# Shaping an antibody against the ubiquitin-like domain of dph1

The starting design is an antibody Fv of 230 residues that lays its heavy-chain loops across a sheet and the adjoining loops of its target, the ubiquitin-like domain of deubiquitination-protection protein dph1 from Schizosaccharomyces pombe. All structures and outcomes here come from computation, and none has been measured.

Target: MTNISLTIKAANDQKYAVTVDSESSVLALKEAIAPVADIEKERQRLIYAGRVLKDEESLKTYKIQDGHSIHLVKTLGQ

Starting design: VH: EVQLVQSGAEVKKPGESLKISCKGSGYTFTDFFIGWVRQMPGKGLEWMGIIDPDKGPTRYSPSFQGQVTISADKSISTAYLQWSSLKASDTAMYYCARVQQTPDYFFLDIWGQGTMVTVSS VL: DIQMTQSPSTLSASVGDRVTITCRASQSISTNLAWYQQRPGKAPKLLIYKASTLQSGVPSRFSGSGSGTEFTLTISSLQPDDFATYYCQHGDISSYYSTFGQGTKVEIK

Co-folded model of the target and the binder:
Amino acid sequence: MTNISLTIKAANDQKYAVTVDSESSVLALKEAIAPVADIEKERQRLIYAGRVLKDEESLKTYKIQDGHSIHLVKTLGQ
Amino acid sequence: EVQLVQSGAEVKKPGESLKISCKGSGYTFTDFFIGWVRQMPGKGLEWMGIIDPDKGPTRYSPSFQGQVTISADKSISTAYLQWSSLKASDTAMYYCARVQQTPDYFFLDIWGQGTMVTVSS
Amino acid sequence: DIQMTQSPSTLSASVGDRVTITCRASQSISTNLAWYQQRPGKAPKLLIYKASTLQSGVPSRFSGSGSGTEFTLTISSLQPDDFATYYCQHGDISSYYSTFGQGTKVEIK
């Protein structure tokens, strides 16, 4: 298994570094972000290359690679 | 081409119900929120509310909370705005718009053509 | 709540004129402002986002500037198609509420 490092860009110029397995799902990425950004996975909306990342898809589906940046915004909530 | 196409003009009487639609095409509908904007005759733009068409949650402007219902059917790439009981003061042009967002704010990059709703005795 | 105030409410100009419209926010919104054009009888169209970034397909005679509470939209040389009402807007990402300015109508002299 190969780990990749990603930069999560959030509001107010906040940036978080996360490391996940390259085979990870988007949901697994959100779980890794939650403690670092202090945002529950259910409140995370991730955007990469103009696309909203779907929980059930893998990072590879979106061609997310080591060193890439992902935008984090809040969901509308429940 | 990316577009939002709204249902046609409506002429209604006070107390009637109404549901107008906004169909997205040329893009992945569930990737973007949809907002609704009212424009009363000769007036400016007013924010009504927003929906996540993939997951269903909505947020309403305080002025419109309890006055309208925003909904979506993602299987047909369509958002809706509806009233259970129209008032004459609901006479306006209604726009849907696609929400673009950054971590810091949102804006409206694609607009529907508008639906004119006329409510008169 | 953030209030957006535009000035002037109406202006008259001739083809070729430089036109400047201002938008004031009641509290700082950094560069988080968009401008829209609405021609008579048409839907609004996005011109500028992030205070100064031109939307794809928008003519380069349109420009935006400002940050904090003061913003301007400039049309460097007014064209016949620019007869319209212009709106500024801020969409708050935490509440998902949006505020529009009241609009500025640009009339041909």
């Amino acid at each position: 298994m190969t780990n990749i490092s990603l930069t999560i860009k959030a509001a107010n110029d906040q940036k978080y570094a996360v490391t996940v397995d390259s085979e990870s799902s988007v949901l697994a990425l959100k779980e890794a972000i939650a403690p670092v950004a202090d945002i529950e996975k259910e409140r995370q909306r991730l955007i990469y290359a103009g696309r909203v990342l779907k929980d059930e898809e893998s990072l590879k589906t979106y061609k997310i690679q080591d060193g890439h940046s992902i935008h984090l915004v809040k969901t509308l909530g429940q | 081409e990316v577009q939002l196409v709204q249902s046609g003009a409506e002429v209604k009487k006070p107390g009637e119900s109404l549901k107008i639609s906004c169909k997205g095409s040329g893009y992945t509908f569930t990737d973007f929120f949809i907002g609704w904007v009212r424009q009363m005759p000769g007036k400016g733009l007013e924010w009504m509310g927003i929906i996540d068409p993939d997951k269903g949650p909505t947020r309403y402007s305080p002025s419109f909370q309890g006055q309208v219902t925003i909904s979506a059917d993602k299987s047909i790439s369509t958002a809706y705005l509806q009233w259970s009981s129209l008032k004459a003061s609901d006479t306006a042009m209604y726009y849907c718009a696609r929400v673009q967002q950054t971590p810091d704010y949102f804006f409206l990059d694609i607009w529907g053509q508008g639906t004119m709703v006329t409510v008169s005795s | 709540d953030i209030q957006m105030t535009q000035s002037p409410s109406t202006l008259s100009a001739s083809v070729g004129d430089r036109v400047t419209i201002t938008c004031r926010a009641s509290q700082s919104i950094s560069t988080n402002l968009a401008w829209y054009q609405q021609r008579p009888g048409k839907a609004p169209k996005l011109l500028i986002y992030k205070a100064s970034t031109l939307q794809s397909g928008v003519p380069s005679r349109f420009s935006g500037s400002g940050s904090g509470t003061e913003f301007t939209l400039t049309i460097s040389s007014l064209q016949p198609d620019d007869f319209a009402t212009y709106y500024c807007q801020h969409g708050d990402i935490s509440s998902y509420y949006s505020t529009f300015g009241q609009g500025t109508k640009v009339e041909i002299k």

Binder residues are marked HC (heavy chain) or LC (light chain), and unmarked residues belong to the target. Numbering is sequential along each chain and follows no antibody scheme.

At the outset, HC T30, HC D31 and HC D54 make polar contacts with K54. In CDR-H3, HC Q101 hydrogen-bonds to R45, HC P103 rests against A10 and H71, and HC D104 reaches the backbone of N12. Several side chains, including HC F33, HC I50 and LC Y96, gather around L76.

## The heavy-chain loops near R45 and L76

Problem: In round 1, what does HC F32V + HC F33L do to CDR-H1?

Solution: Predicted binding is reduced, and the starting design stays. HC L33 still lies against R45 and L76, while HC V32 only brushes G50. HC D52 gains a salt bridge with R45, but both it and HC I50 lose their packing with L76. Either replacement could be responsible.

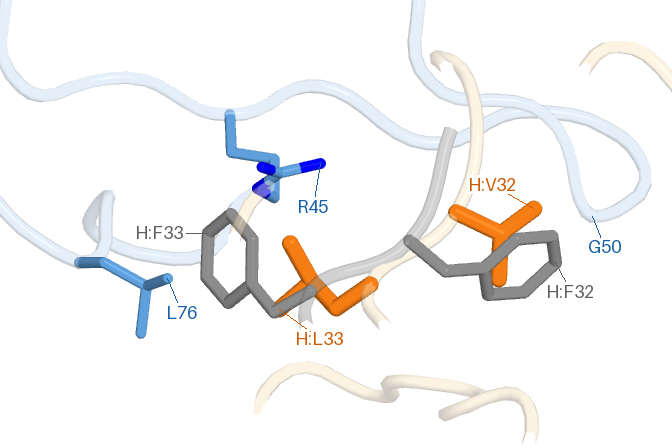
HC F32V + HC F33L near R45, G50 and L76, with old side chains in gray, new ones in orange and target residues in blue. Throughout, dashed lines are the polar contacts of just the one model drawn; the description keeps to bonds found in a majority of the models.

Problem: How does HC I50Y, in CDR-H2, fare in round 2?

Solution: It brings a predicted gain and becomes the best design so far. The isoleucine touched L76, yet the tyrosine has no stable target contact. HC F33 and HC D52 also leave L76, and HC T30 loses its backbone hydrogen bond to K54. In exchange, HC D31 settles against R51 and pairs backbones with V52, and HC D54 leans on K54. The bulkier ring may help indirectly, by shifting how the binder sits.

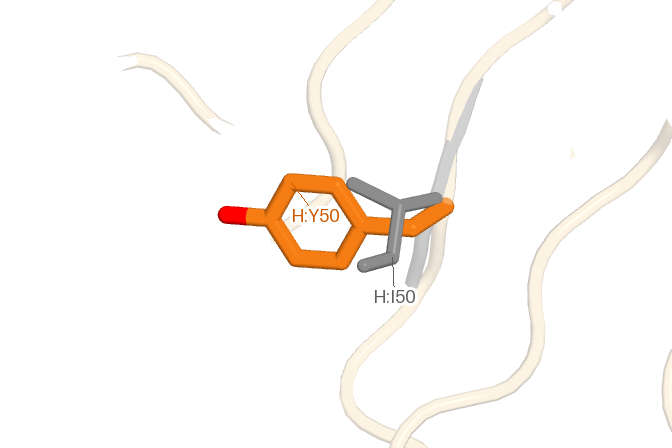
HC I50Y, with the old binder overlaid on the new pose and no target residue near enough to draw.

## The CDR-H3 tip and neighboring loops

Problem: Round 3 tries HC T30L + HC P103I in CDR-H1 and CDR-H3; what follows?

Solution: Predicted affinity falls sharply, and the variant cannot be placed reliably on the target. HC T30 had hydrogen-bonded to K54, which a leucine side chain cannot do. HC P103 had nestled among A10, A11, H71 and L72, where its compact ring may also brace the loop. The two effects cannot be separated.

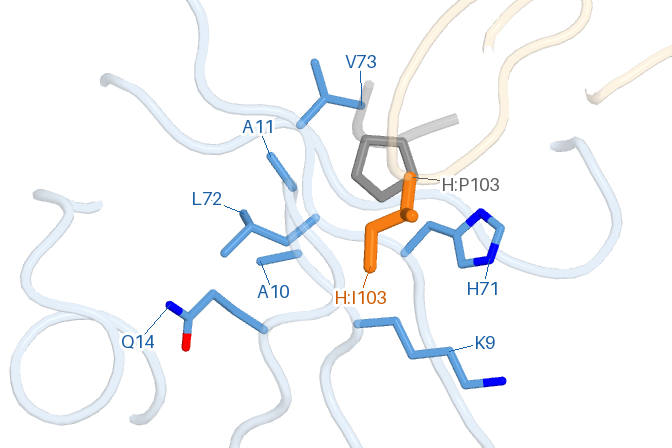
HC P103I overlaid on the earlier pose, near A10, A11, H71 and L72.

Problem: What comes of HC D104S + LC S94N, in CDR-H3 and CDR-L3, in round 4?

Solution: The result is a large predicted loss, with no dependable binding arrangement. HC D104 had touched A11 and hydrogen-bonded to the N12 backbone, whereas LC S94 only grazed L76. Serine may be too short to replace the aspartate's bond, though the light-chain replacement could also contribute.

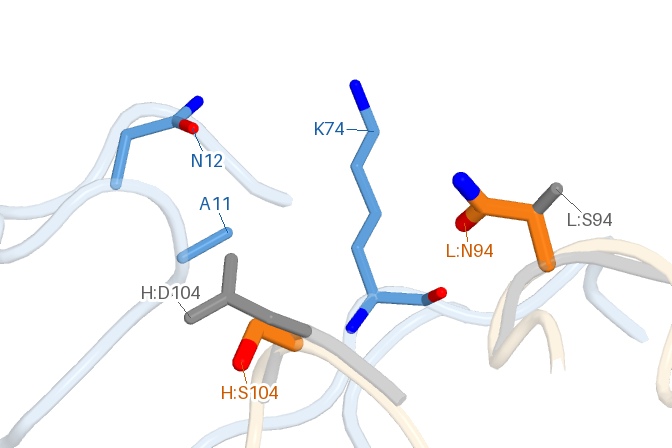
HC D104S + LC S94N overlaid on the earlier pose, near A11, N12 and K74.

## CDR-H1 and the basic patch

Problem: Round 5 introduces two aromatics, HC D31Y + LC I93W; how do they do?

Solution: Predicted binding is unchanged, so the pair is not kept. HC Y31 gives up the aspartate's salt bridges with R51 and K54, but lies against both residues and Y62, hydrogen-bonds to E57 and keeps the backbone bond with V52. LC W93 meets V73, as the isoleucine did. New packing may offset the lost charge pairing.

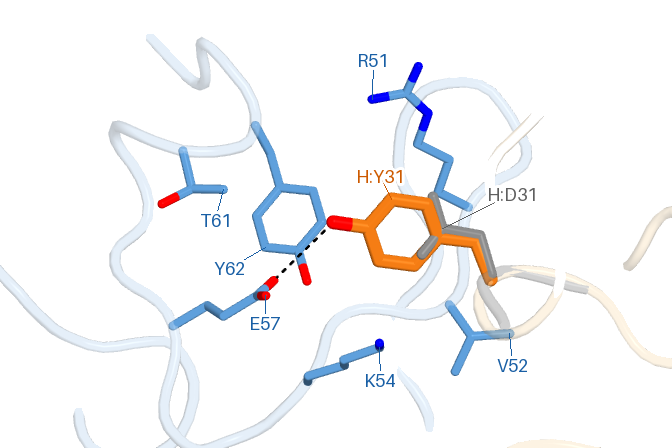
HC D31Y beside R51, V52, K54, E57 and Y62.

Problem: What is the effect of HC T30N in round 6?

Solution: The replacement is predicted to be neutral and is left behind. The threonine's hydrogen bond to K54 dwindles to a glancing contact, while HC T102 comes to rest against H71. That hydrogen bond appears dispensable.

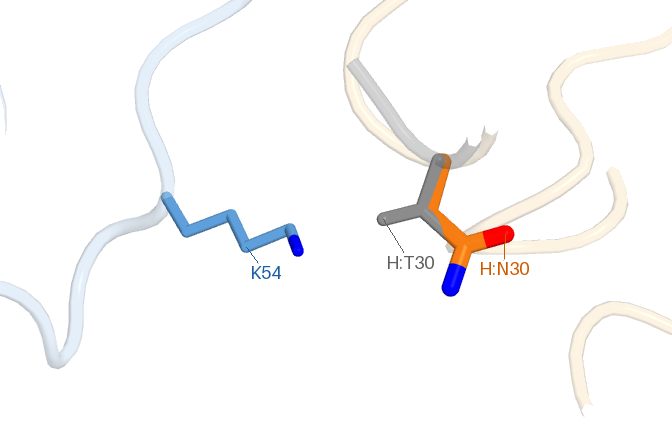
HC T30N next to K54.

Problem: In round 7, where does HC F32L + HC F33M lead?

Solution: It is predicted to be strongly deleterious. The two rings had covered G50, R51 and R45; now HC L32 only skims G50 and V52, and HC M33 scarcely reaches R45. HC Q101 also loses its hydrogen bond to R45. One possibility is that a flat ring at HC position 33 holds the arginine in place better than flexible methionine, but this pair cannot establish that.

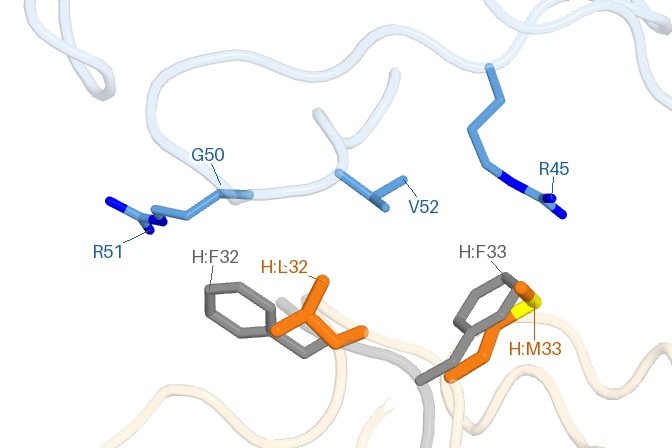
HC F32L + HC F33M near R45, G50, R51 and V52.

## CDR-H3 and the loops on either side

Problem: How does the design respond to HC P103Q + LC I93V in round 8?

Solution: Predicted binding is greatly reduced, and the model finds no convincing placement. A long, polar glutamine replaces the proline that fitted against A10, A11, H71 and L72, and valine shortens the side chain facing V73. Suspicion falls on the proline's removal, shared with round 3, although neither round isolates it.

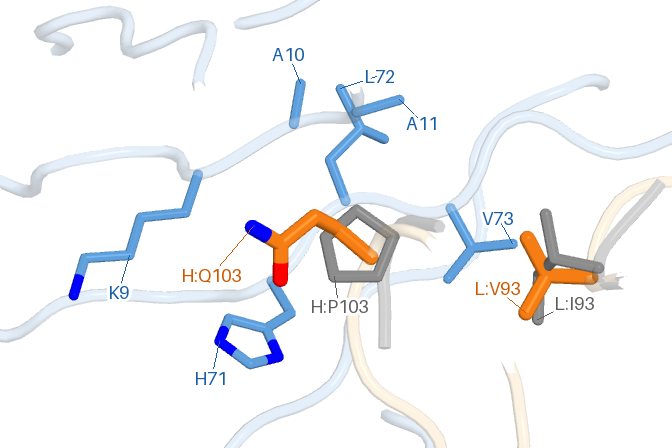
HC P103Q + LC I93V overlaid on the earlier pose, near A10, H71, L72 and V73.

Problem: Round 9 makes HC D54Q in CDR-H2; does it matter?

Solution: It is predicted to be neutral, and the aspartate stays. Glutamine rests against K54 just as aspartate did, so a negative charge seems unnecessary here despite the nearby lysine.

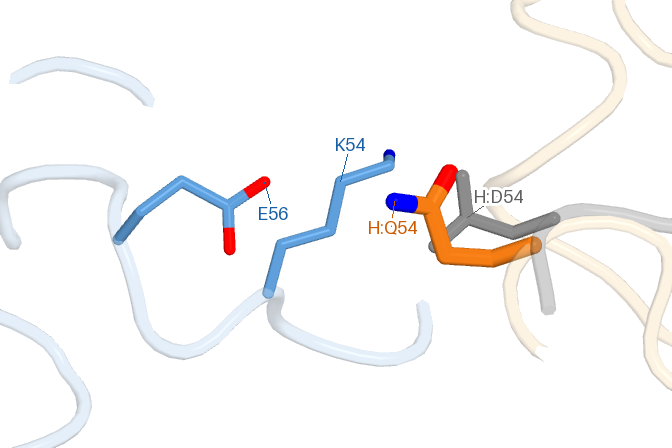
HC D54Q near K54 and E56.

Problem: What happens with the adjacent replacements HC T102S + HC P103Y in round 10?

Solution: Predicted affinity drops steeply, leaving the binder's position uncertain. HC T102 had only light contact with H71 and V73, while HC P103 sat closely against the target's strands. Tyrosine may be too large for that spot or may reshape the loop, though the serine's share is unknown.

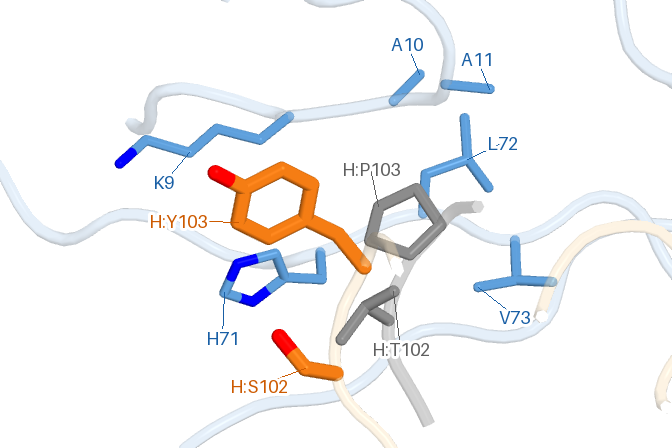
HC T102S + HC P103Y near A10, A11, H71, L72 and V73.

Problem: In round 11, how does LC Y96D in CDR-L3 turn out?

Solution: Predicted binding is essentially unchanged, and the tyrosine is retained. It had lain against R45 and hydrogen-bonded to it, whereas aspartate makes no lasting target contact. An acid near an arginine does not guarantee a salt bridge, and the contacts do not explain why losing the tyrosine costs so little.

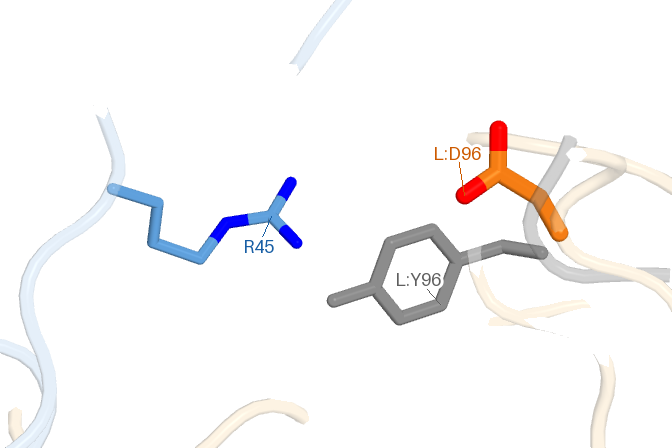
LC Y96D near R45.

Problem: What does HC Q101L in CDR-H3 produce in round 12?

Solution: This single replacement causes a large predicted loss. Leucine preserves the contact with I47 but cannot make glutamine's hydrogen bond to R45, and HC D54 slips away from K54. The position seems to need a polar group for the arginine, with hydrophobic contact alone falling short.

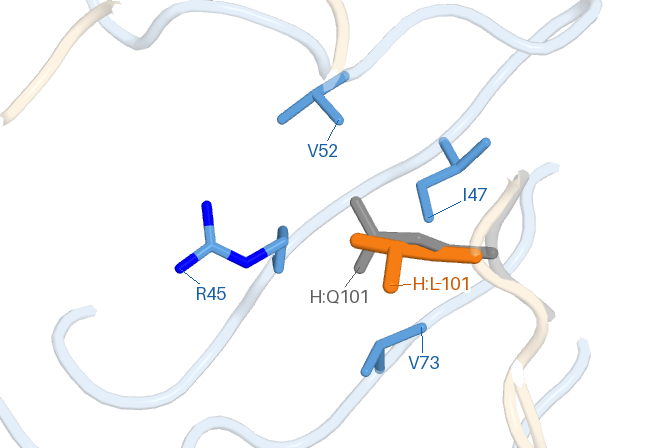
HC Q101L among R45, I47, V52 and V73.

Problem: Round 13 combines HC D31Y + HC P103Y; what is the result?

Solution: The pair is predicted to be severely deleterious, and no trustworthy complex emerges. It removes both the aspartate that paired with R51 and K54 and the proline that faced A10 and H71. Since HC D31Y was tolerated with another partner in round 5, HC P103Y is the likelier cause.

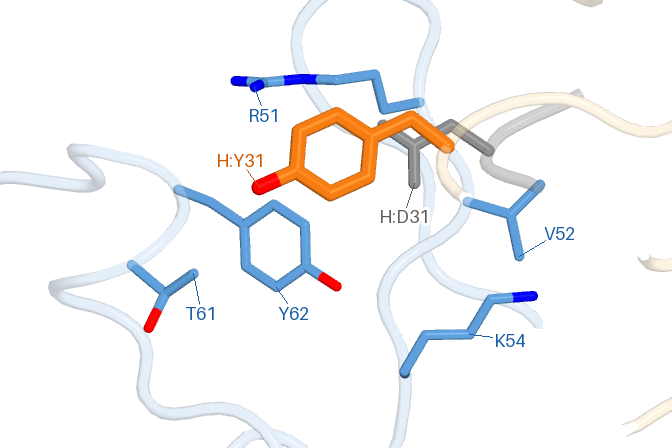
HC D31Y near R51, V52, K54 and Y62.

## Around the rim of the interface

Problem: How does CDR-H1 take HC T30W + HC D31W in round 14?

Solution: Predicted affinity falls. HC W30 lies against K54 and bonds to it through the backbone. HC W31 keeps the V52 backbone bond, spreads over R51, T61 and Y62, and hydrogen-bonds to Y62. The aspartate's salt bridges vanish, though HC D52 and HC D54 now pair with K54. These plentiful contacts do not explain the loss; two bulky rings may simply be hard to accommodate.

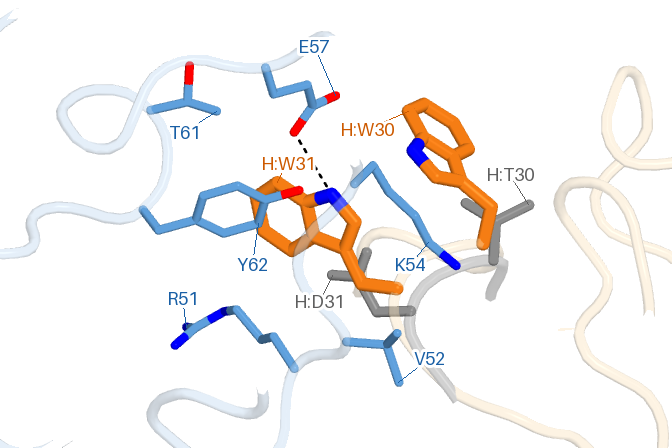
HC T30W + HC D31W near R51, V52, K54, T61 and Y62.

Problem: What do HC T30S + HC P57T, in CDR-H1 and CDR-H2, yield in round 15?

Solution: Predicted binding is improved, and both replacements join HC I50Y in the best design so far. Serine preserves the hydrogen bond to K54. HC P57 had just grazed Q78, and threonine has no consistent target contact. The contacts offer no clear reason for the gain, and neither replacement can claim it alone.

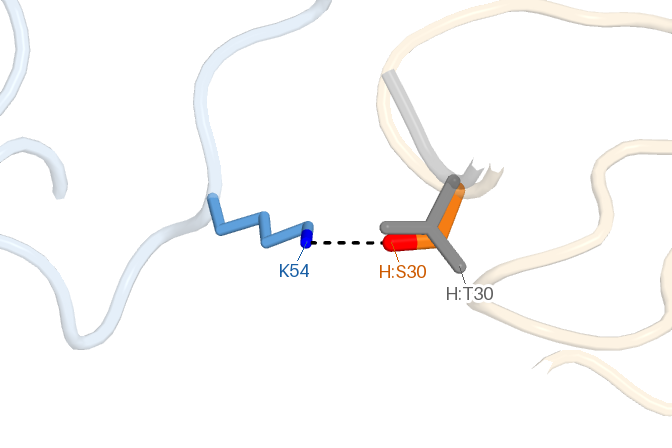
HC T30S next to K54.

Problem: In round 16, what difference does LC S94T in CDR-L3 make?

Solution: It is predicted to be neutral and is not carried forward. Threonine, with its extra methyl group, turns a faint touch on L76 into real packing, apparently with little benefit.

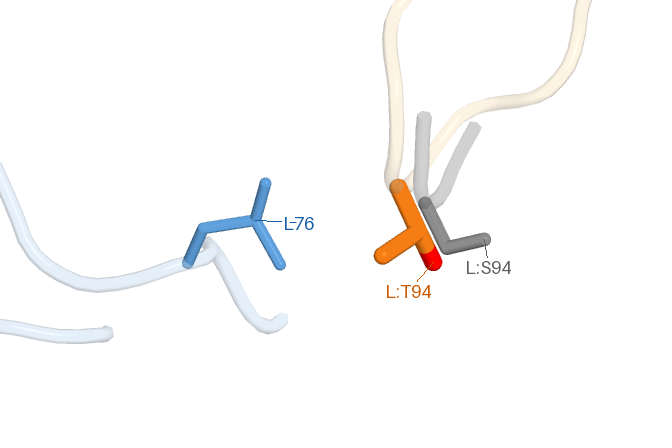
LC S94T beside L76.

Problem: Round 17 tests HC D104Y in CDR-H3; how does it go?

Solution: The predicted loss is large, and the binder can no longer be docked with confidence. The aspartate had rested on A11 and bonded to the N12 backbone. Together with the serine variant in round 4, this suggests that a short carboxylate suits the site in a way that neither a small nor a large hydroxyl-bearing side chain does.

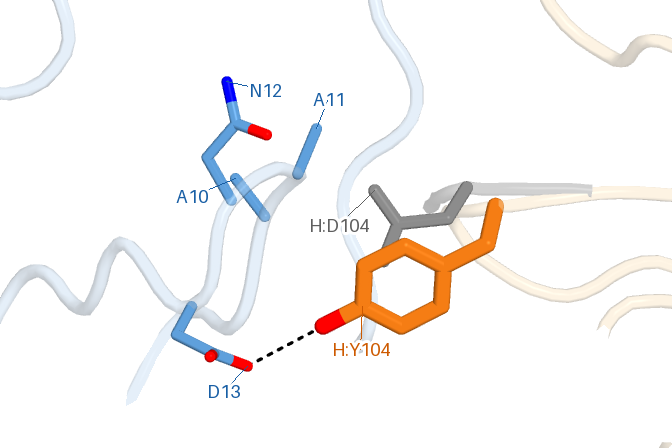
HC D104Y near A10, A11, N12 and D13.

Problem: What is the outcome of HC F32V + LC S95F, in CDR-H1 and CDR-L3, in round 18?

Solution: The pair is predicted to be beneficial and is kept. Valine gives up the ring's packing with G50 and R51, retaining only a slight touch on G50. LC F95 brushes R45, where serine had no regular target contact. HC F33 adds contact with V52, and HC T102 with H71. HC F32V also appeared in round 1, but with a different partner and background, so its own contribution remains unresolved.

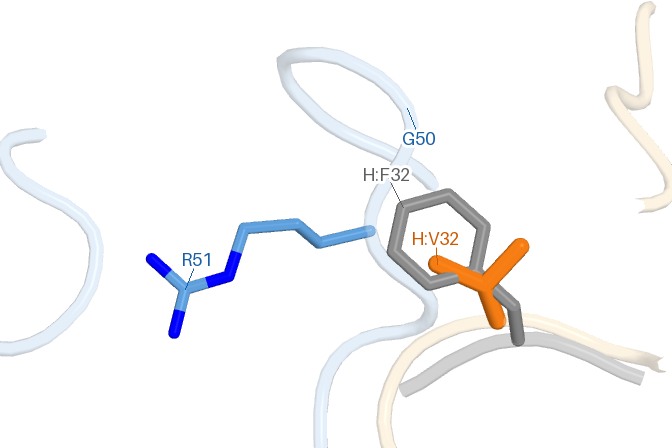
HC F32V near G50 and R51.

## What dph1 wants from a binder

The best design overall comes from round 18. It carries HC T30S + HC F32V + HC I50Y + HC P57T + LC S95F, with a confidently modelled interface and a large predicted gain over the start.

Final design: VH: EVQLVQSGAEVKKPGESLKISCKGSGYTFSDVFIGWVRQMPGKGLEWMGYIDPDKGTTRYSPSFQGQVTISADKSISTAYLQWSSLKASDTAMYYCARVQQTPDYFFLDIWGQGTMVTVSS VL: DIQMTQSPSTLSASVGDRVTITCRASQSISTNLAWYQQRPGKAPKLLIYKASTLQSGVPSRFSGSGSGTEFTLTISSLQPDDFATYYCQHGDISFYYSTFGQGTKVEIK

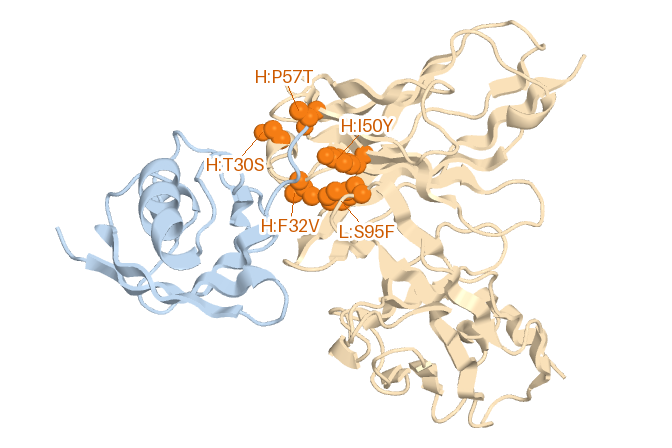
The final complex, with the target in pale blue, the binder in pale orange and side chains that differ from the start as orange spheres.

The predictions favor preserving CDR-H3: a hydrogen-bonding glutamine at HC position 101 for R45, a compact proline at HC position 103 against A10, H71 and L72, and an aspartate at HC position 104 for the N12 backbone. Single replacements support the glutamine and aspartate. The case for proline rests on paired replacements, all with large predicted losses.

Along the basic patch, the favored arrangement has a small polar residue at HC position 30 and an aspartate at HC position 31 that pairs with R51 and K54, although tyrosine can be tolerated there. Phenylalanine at HC position 33 covers R45 and V52, and tyrosine at HC position 50 seems to help without direct contact. HC position 54 and LC positions 94 and 96 look more forgiving.

The predictions argue against a hydrophobic replacement for HC Q101, bulky residues at the CDR-H3 tip, paired tryptophans in CDR-H1, and removing both HC F32 and HC F33 at once. They also give little reason to chase extra packing on L76.